# Reading an Antibody Interface on a DUF2249 Domain, Change by Change

Target, a DUF2249 domain-containing protein from a Vulcanimicrobiota bacterium: MDNQKRIVRLDNRGLAPPEPMMRILTTIEDFDRDTILVANMDREPIFLFAELHDRGFAYSCDPEIGGGYLLKVYRE

Starting antibody, the heavy and light variable domains: VH: EVQLVQSGAEVKKPGESLKISCRGSGYDFAAYFLGWVRQMPGKGLEWMGIIFIFFDITRYSPSFQGQVTISADKSINTAYLQWSSLKASDTAMYYCARVDEYVSRPPDDKEYWGQGTLVTVSS VL: DIQMTQSPSSLSASVGDRVTITCRASQSIKKYLNWYQQKPGKTPKLLIYAASNLQSGVPSRFSGSGSGTDFTLTISSLQPEDFATYYCQQIGPNGQISFGQGTKVEIK

This is the structural model for those sequences.
Amino acid sequence: MDNQKRIVRLDNRGLAPPEPMMRILTTIEDFDRDTILVANMDREPIFLFAELHDRGFAYSCDPEIGGGYLLKVYRE
Amino acid sequence: EVQLVQSGAEVKKPGESLKISCRGSGYDFAAYFLGWVRQMPGKGLEWMGIIFIFFDITRYSPSFQGQVTISADKSINTAYLQWSSLKASDTAMYYCARVDEYVSRPPDDKEYWGQGTLVTVSS
Amino acid sequence: DIQMTQSPSSLSASVGDRVTITCRASQSIKKYLNWYQQKPGKTPKLLIYAASNLQSGVPSRFSGSGSGTDFTLTISSLQPEDFATYYCQQIGPNGQISFGQGTKVEIK
Repeated sequence: MDNQKRIVRLDNRGLAPPEPMMRILTTIEDFDRDTILVANMDREPIFLFAELHDRGFAYSCDPEIGGGYLLKVYRE
Repeated sequence: EVQLVQSGAEVKKPGESLKISCRGSGYDFAAYFLGWVRQMPGKGLEWMGIIFIFFDITRYSPSFQGQVTISADKSINTAYLQWSSLKASDTAMYYCARVDEYVSRPPDDKEYWGQGTLVTVSS
Repeated sequence: DIQMTQSPSSLSASVGDRVTITCRASQSIKKYLNWYQQKPGKTPKLLIYAASNLQSGVPSRFSGSGSGTDFTLTISSLQPEDFATYYCQQIGPNGQISFGQGTKVEIK
């Protein structure tokens, strides 16, 4: 089941507001349950998390070796 | 230079409506969150809510949900805090503040607050 | 909903004293905690962000520590200009922001 997921990748490093949040929200708008966003981030986007939850998405945001974060977003 | 300039002090009676403003300049106003903070006389700071102006997304602290309206007009770089019917307990200093979407410091390593708007509600 | 409890609510200290203010969250907020200073009639000033990072332009006598639920602001050698009220502020993963009740620091 999970082995059939489609991965959409974004690199949000080096981008200024509002681009990281805009690109994430625009990209996930039409996601089905079989699609996962994987995004590289400079910082932990804490205010995005409440918005994701309100839109029916789950997420993880883990620090990476060398700095930055790896954000994953998918429908619950 | 980045500035947040708030509208002037208000003296109102209970039951009157009020809309106070916070105008941003020197930065991409719509790209940031803007928050409102209340400080009642002699009391501490209370977070009221935030607005992400670009998406018109608001989040209220629970005690302020339904008590005030936070809005913005990005065409004139201005955010608003609004009451439909003031109470004496709304007497306070109100600050606006620029808020980054991240838990860390904003990209320019600075924080900005408006100068405050004193609202006095008395009969 | 995350409650922030500061202690003490007030304290008196002499110039040169080490001052410690604590803040406790009702549930883990990781390091998502800021410390603010406010002087009478002035806007709040950010001192410490993300629990332990000194904001640009803030004197090194200020430091922050902690993670999870328990946090501390320390002023290593109190100066006359440090007479103020101090607030912790959480920025929770739910996107909700709240302040502690404040700690008034008075000079003896």

Everything said here about structure or binding is a computer prediction, not a laboratory measurement, and whether any of these designs really binds is unknown.

Residues marked H: belong to the antibody's heavy chain and L: to its light chain; unprefixed residues belong to the target. Numbers simply count along each chain.

The site is largely greasy, with charge at its rim. P17 and P18 lie in a loop, leading to M21, M22 and L25 on a helix. A second loop carries R43, E44 and P45, then runs into a helix with I46, F47, E51 and D54. In the starting model, CDR-H1 and CDR-H2 cover the prolines and methionines, H:R59 pairs with E51 and D54, and CDR-H3 and the light chain share R43 through F47.

Each mutant below is compared with the baseline, the best design so far.

## H:D100->S / L:G92->S

What happens when an acid in CDR-H3 and a glycine in CDR-L3 both become serine?

Result: The mutant is more likely to bind, by the model, and becomes the baseline. H:D100 had a salt bridge with R43; H:S100 only grazes F47. L:92 lightly touches I46 before and after. Elsewhere, H:Y32 now rests on P17 and the backbones of L:P93 and A50 hydrogen-bond, while H:R105 and H:P107 lose contacts. These mixed shifts don't settle which change helps.

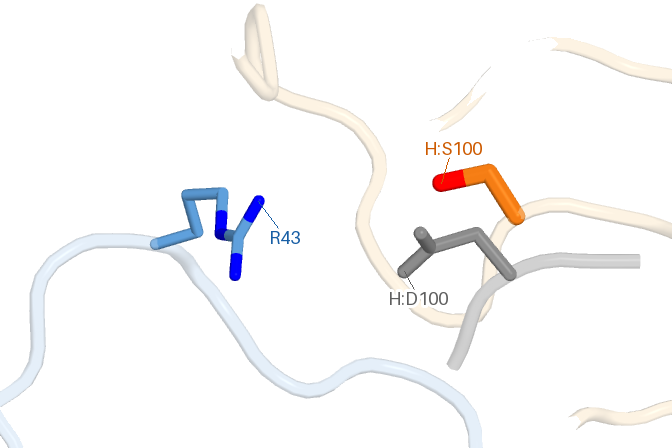
H:D100->S beside R43, with the old side chain gray, the new one orange and the target blue. Throughout, dashed lines are the polar contacts of just the one model drawn; the description keeps to bonds found in a majority of the models.

## H:V103->M / L:N94->S

Does a longer greasy side chain in CDR-H3, paired with a smaller polar one in CDR-L3, alter the prediction?

Result: Predicted binding is about the same, so the baseline stays. H:V103 sits against E44 and I46; H:M103 keeps only I46. L:94 brushes A50 either way. Methionine is still hydrophobic, which probably suits I46 well enough.

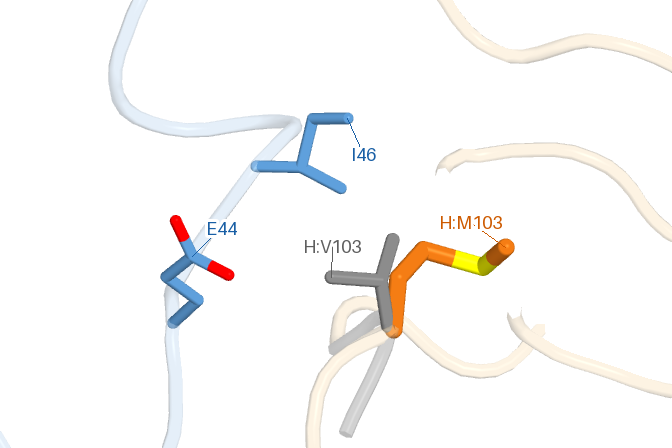
H:V103->M near E44 and I46.

## H:R59->G / H:E101->R

What if CDR-H2 loses a positive side chain while CDR-H3 swaps a negative one for a positive one?

Result: The mutant is far inferior by the score, and the baseline is kept. H:R59 forms salt bridges with E51 and D54 and lies against A50. H:E101 covers F47 and shares a backbone hydrogen bond with I46. In the mutant, the model finds no dependable placement for either residue. Glycine can't replace arginine's charge opposite two acids, a likely part of the loss, but the pair leaves the shares unknown.

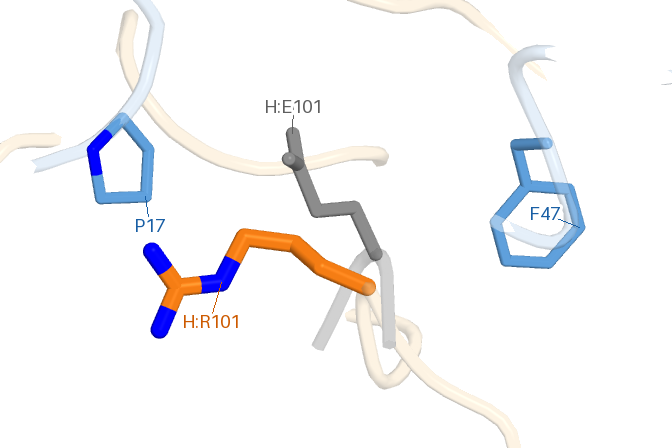
H:E101->R with P17 and F47.

## H:F55->Y / H:Y102->V

Can CDR-H2 take an added hydroxyl while CDR-H3 trades an aromatic ring for a small aliphatic group?

Result: Predicted binding is weaker, and the baseline stands. H:F55 nestles among M21, M22 and L25; H:Y55 gains a hydrogen bond to the backbone of M22 but gives up M21. H:Y102 spans R43, E44 and P45, whereas H:V102 reaches only R43. Valine's smaller surface may explain some of the drop, though the two changes can't be separated.

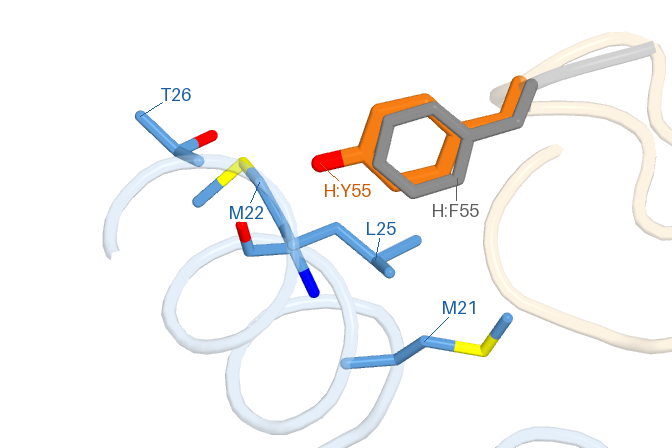
H:F55->Y with M21, M22, L25 and T26.

## H:Y102->T / L:Y32->W

What follows when one tyrosine, in CDR-H3, becomes a small polar residue and another, in CDR-L1, becomes a larger aromatic?

Result: The mutant is predicted to bind more weakly, so the baseline is unchanged. H:T102 touches R43 and hydrogen-bonds to the backbone of E44, but leaves P45. L:Y32 both contacts and hydrogen-bonds to E44; L:W32 keeps its contacts with E44 and I46 without that bond. Losing the ring at H:102 is one plausible cost, but L:32 changes too.

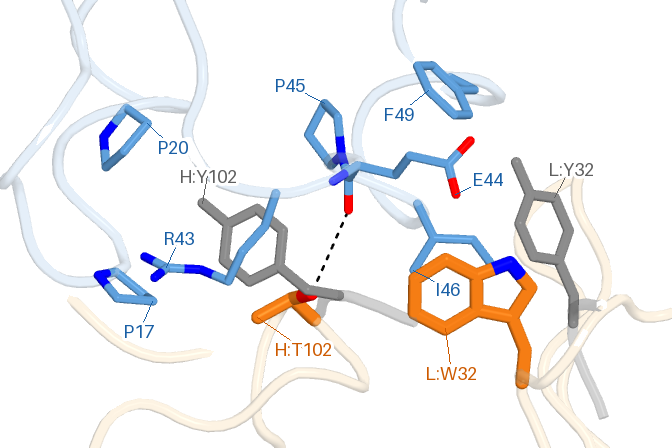
H:Y102->T / L:Y32->W with P17, P20, R43, E44, P45, I46 and F49.

## H:Y102->L / L:I91->W

Would leucine serve in place of the CDR-H3 tyrosine, with a bulky tryptophan in CDR-L3?

Result: By the model, this mutant is much less likely to bind; the baseline remains. H:Y102 begins against R43, E44 and P45, and L:I91 against I46 and F47. Neither replacement settles into a reliable position. Tryptophan may be too large for the space isoleucine fills, but the fault could lie with either change.

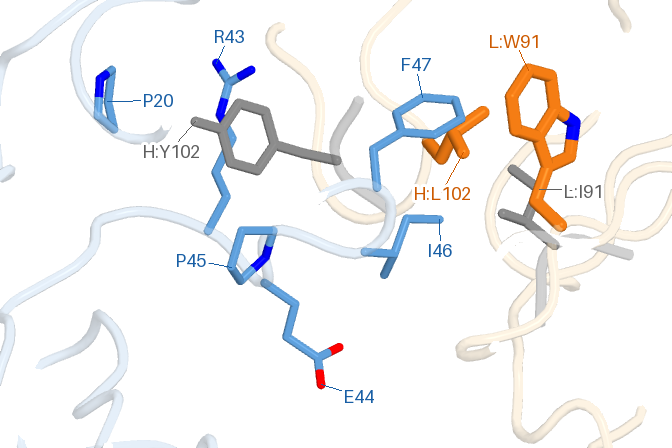
H:Y102->L / L:I91->W with P20, R43, E44, P45, I46 and F47.

## H:V99->T / H:P106->R

How does CDR-H3 respond to a more polar residue at one position and a long, positive one at another?

Result: The mutant is superior by the score and is the new baseline. H:V99 sits on F47, which H:T99 just skims. H:P106 touches R43; H:R106 also reaches D42 and forms a salt bridge with it, despite lying close to the like-charged R43. H:D109 gains a salt bridge with R43. The new pairing of opposite charges probably helps, but H:V99->T may contribute too.

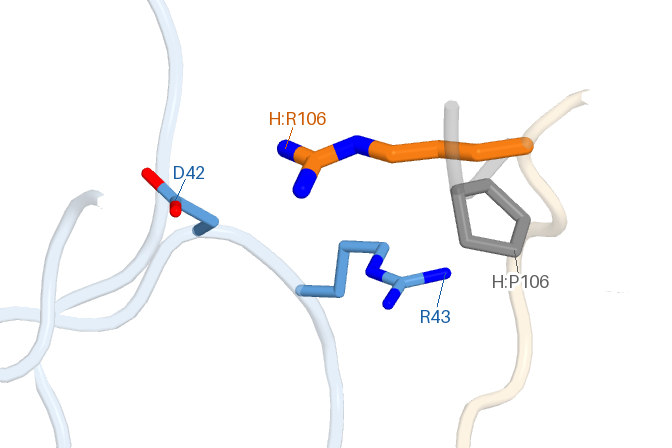
H:P106->R with D42 and R43.

## H:I53->P

What does a rigid proline do in place of isoleucine in CDR-H2?

Result: It is predicted to bind more tightly, and it becomes the baseline. Neither H:I53 nor H:P53 holds a steady contact with the target. The one recorded gain is distant: the backbone of H:S104 now hydrogen-bonds to R43. The contacts don't explain the improvement.

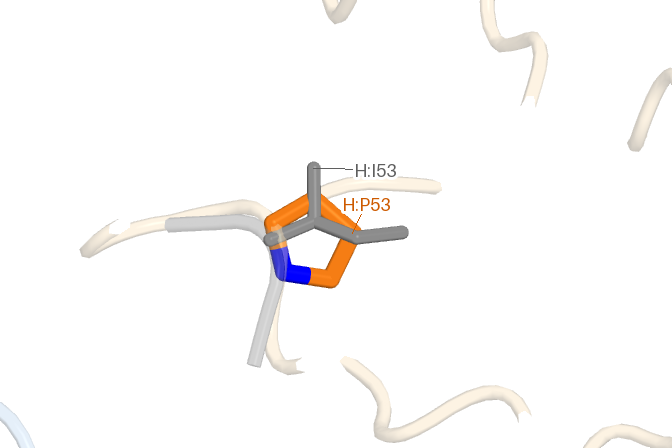
H:I53->P, with no target residue close enough to be drawn.

## H:I57->V

Does trimming one carbon from a CDR-H2 side chain matter?

Result: Predicted binding is far weaker, and the baseline holds. H:V57 still leans on E51, just as H:I57 does. Elsewhere, H:F54 loses P18, L:Y32 loses its packing with E44, and H:S104's backbone bond to R43 disappears, while H:Y102 gains contact with E44. Valine's smaller size may let the fit loosen, though the local contact doesn't account for so large a fall.

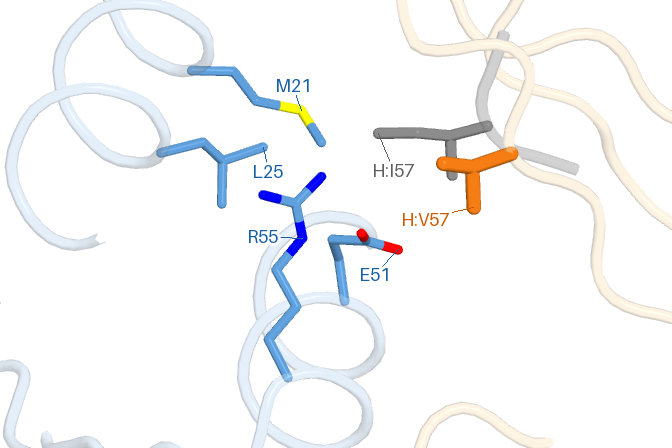
H:I57->V with M21, L25, E51 and R55.

## L:N94->S

On its own, what does a smaller polar residue do at this CDR-L3 position?

Result: The score hardly moves, and the baseline is retained. L:N94 only brushes A50, and L:S94 does the same. With so little contact to begin with, swapping one small polar group for another probably has little to disturb.

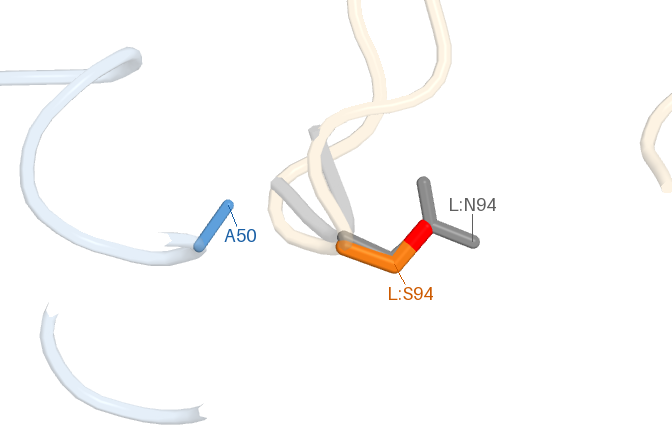
L:N94->S beside A50.

## H:Y102->R

Can a long, positive side chain stand in for the CDR-H3 tyrosine when nothing else changes?

Result: The mutant is far less likely to bind, by the model, so the baseline stays in place. H:Y102 rests against R43 and P45; H:R102 has no trustworthy placement. This change stands alone, so the loss belongs to it. Arginine lacks tyrosine's aromatic ring, as do the valine, threonine and leucine tried here earlier, and that is a likely common weakness.

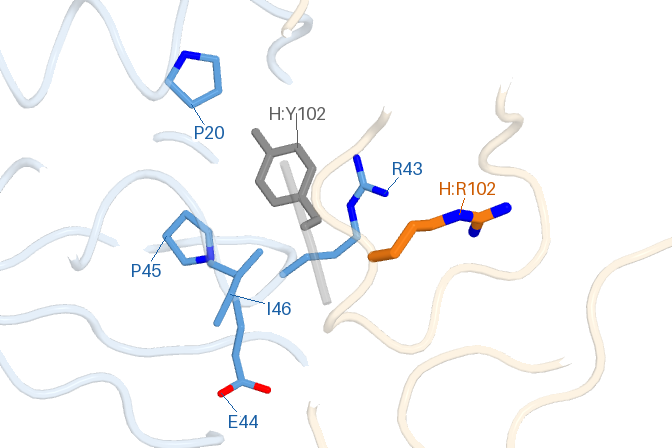
H:Y102->R laid onto the earlier design's pose, with P20, R43, E44, P45 and I46.

## L:P93->K

What if a compact CDR-L3 proline becomes a long, charged lysine?

Result: The mutant is inferior by the score, and the baseline is not replaced. L:P93 sits on I46 and F49, and its backbone hydrogen-bonds with that of A50. L:K93 merely skirts I46, F49, A50 and Y59, and a backbone bond between H:E101 and F47 is lost as well. A charged side chain is probably a poor match for this greasy surface.

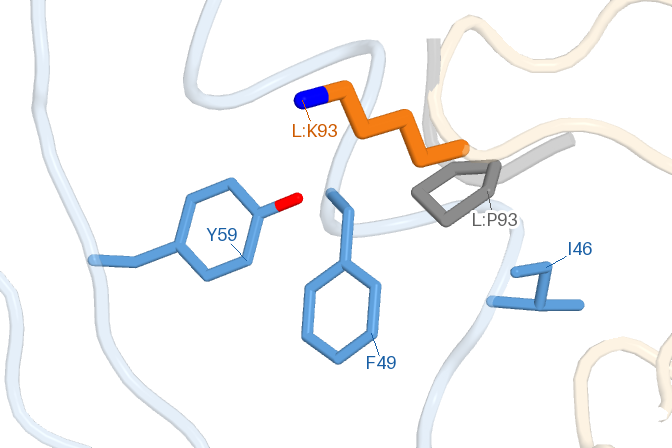
L:P93->K with I46, F49 and Y59.

## H:R106->E

Does the sign of the charge matter at this CDR-H3 position?

Result: Yes: predicted binding is weaker with glutamate, and the baseline keeps arginine. H:R106 has a salt bridge with D42 and lies along R43. H:E106 loses that bridge and barely meets R43; L:Y32 also loses its packing with E44. A negative charge near the acidic D42 is likely unfavorable.

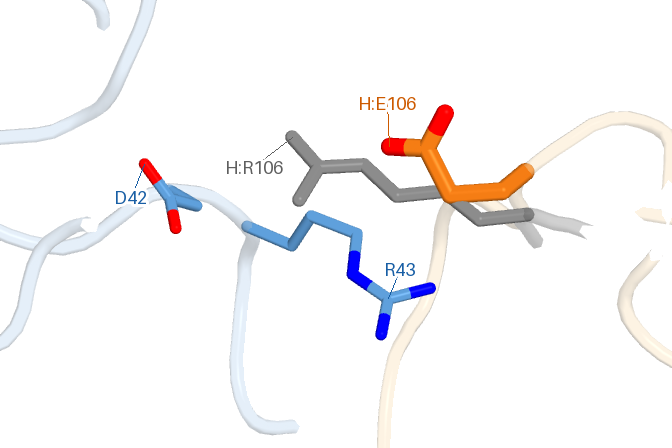
H:R106->E with D42 and R43.

## H:F52->Q

Can a large aromatic in CDR-H2 give way to a polar glutamine?

Result: The mutant is predicted to bind more tightly and becomes the baseline. H:F52 covers P18 and M21, while H:Q52 makes no steady contact. In exchange, neighboring H:F55 gains both P18 and M21. One aromatic may therefore be enough to cover this patch.

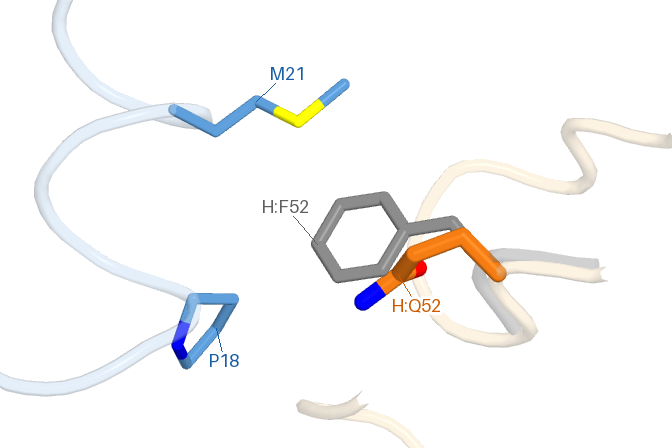
H:F52->Q with P18 and M21.

## H:R105->K

Is one positive side chain as good as another here in CDR-H3?

Result: The two are about equal in predicted binding, so the baseline carries on. H:R105 and H:K105 each make only slight contact with R43. The charge is the same and the contact is minor, which probably explains the small effect.

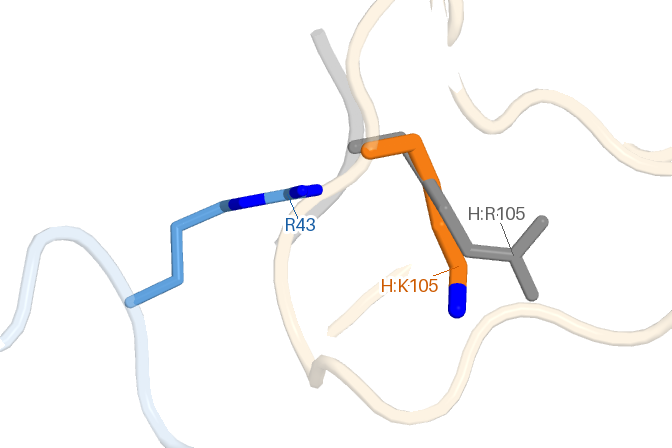
H:R105->K beside R43.

## H:V103->S / L:I91->L

What happens when CDR-H3 gains a small hydroxyl and CDR-L3 exchanges one aliphatic shape for another?

Result: There is no clear difference in predicted binding, and the baseline stays. H:S103 keeps its neighbor's place against E44 and I46, keeps the backbone bond with E44 and adds a hydrogen bond to that residue. L:L91 still covers I46 and F47. H:S104 and L:P93 lose backbone bonds, to R43 and A50. The similar greasy character of leucine probably preserves the L:91 contact.

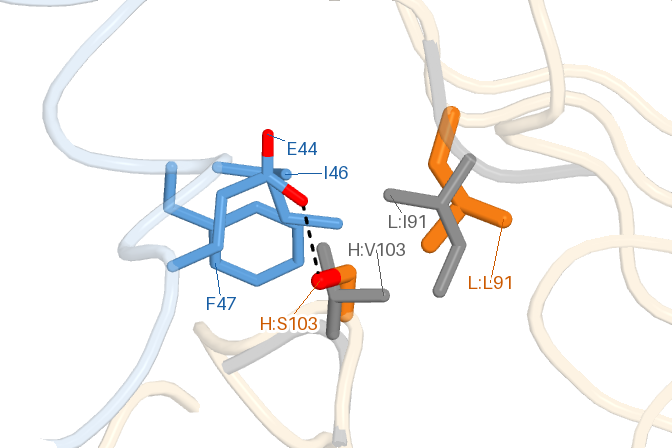
H:V103->S / L:I91->L with E44, I46 and F47.

## H:R106->K / L:K31->L

Will lysine do at H:106 while CDR-L1 gives up a positive charge?

Result: Predicted binding is essentially level, and the baseline is not displaced. H:K106 retains the salt bridge with D42 and the contact with R43. L:K31 loses its salt bridge with E44 on becoming leucine, which finds no steady partner. Keeping a positive charge near D42 plausibly limits any cost, though the changes are tested together.

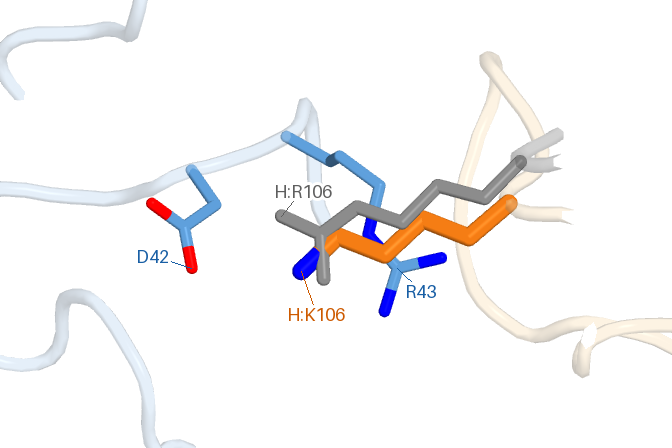
H:R106->K with D42 and R43.

## The final design

The best design is the baseline left standing. It combines H:F52->Q, H:I53->P, H:V99->T, H:D100->S, H:P106->R and L:G92->S, and it is far more likely to bind than the starting antibody, by the model.

Final antibody: VH: EVQLVQSGAEVKKPGESLKISCRGSGYDFAAYFLGWVRQMPGKGLEWMGIIQPFFDITRYSPSFQGQVTISADKSINTAYLQWSSLKASDTAMYYCARTSEYVSRRPDDKEYWGQGTLVTVSS VL: DIQMTQSPSSLSASVGDRVTITCRASQSIKKYLNWYQQKPGKTPKLLIYAASNLQSGVPSRFSGSGSGTDFTLTISSLQPEDFATYYCQQISPNGQISFGQGTKVEIK

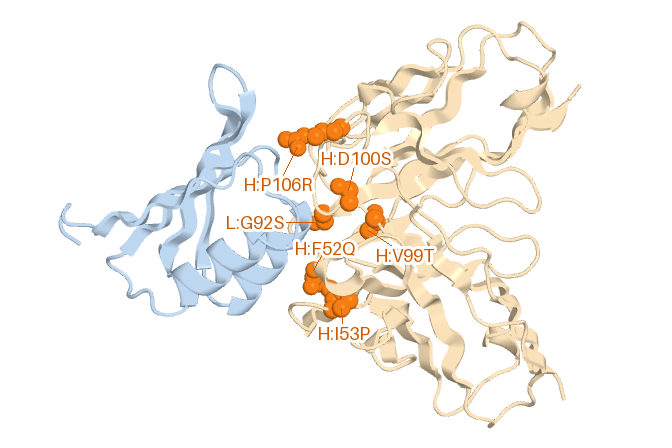
The whole final complex, with the target pale blue, the binder pale orange and the side chains that differ from the start as orange spheres.

## What this target wants from a binder

The predictions favor a greasy center with well-placed charges around it. For P17, P18, M21, M22 and L25, they favor aromatic cover from CDR-H1 and CDR-H2, with H:F54 and H:F55 in leading roles. H:F52 is dispensable. H:I57 merits keeping, since even valine is predicted to do far worse.

Over I46, F47 and F49, compact hydrophobic residues suit the light chain: proline at L:93 rather than lysine, and isoleucine or probably leucine at L:91. Tryptophan at L:91 is doubtful, having been tried only alongside another change.

At H:102, beside R43 and P45, tyrosine is the clear preference. Arginine fails alone in the model, and valine, threonine and leucine fare poorly in pairs.

For charge, the predictions favor a positive residue at H:106 facing D42, and avoiding a negative one. H:R59, opposite E51 and D54, looks worth keeping, though its loss was tested only together with a change at H:E101. An acid at H:100 seems unnecessary despite its salt bridge with R43.

H:103, H:105 and L:94 appear tolerant of the changes tried. The gain from H:P53 is a reminder that a helpful change need not touch the target.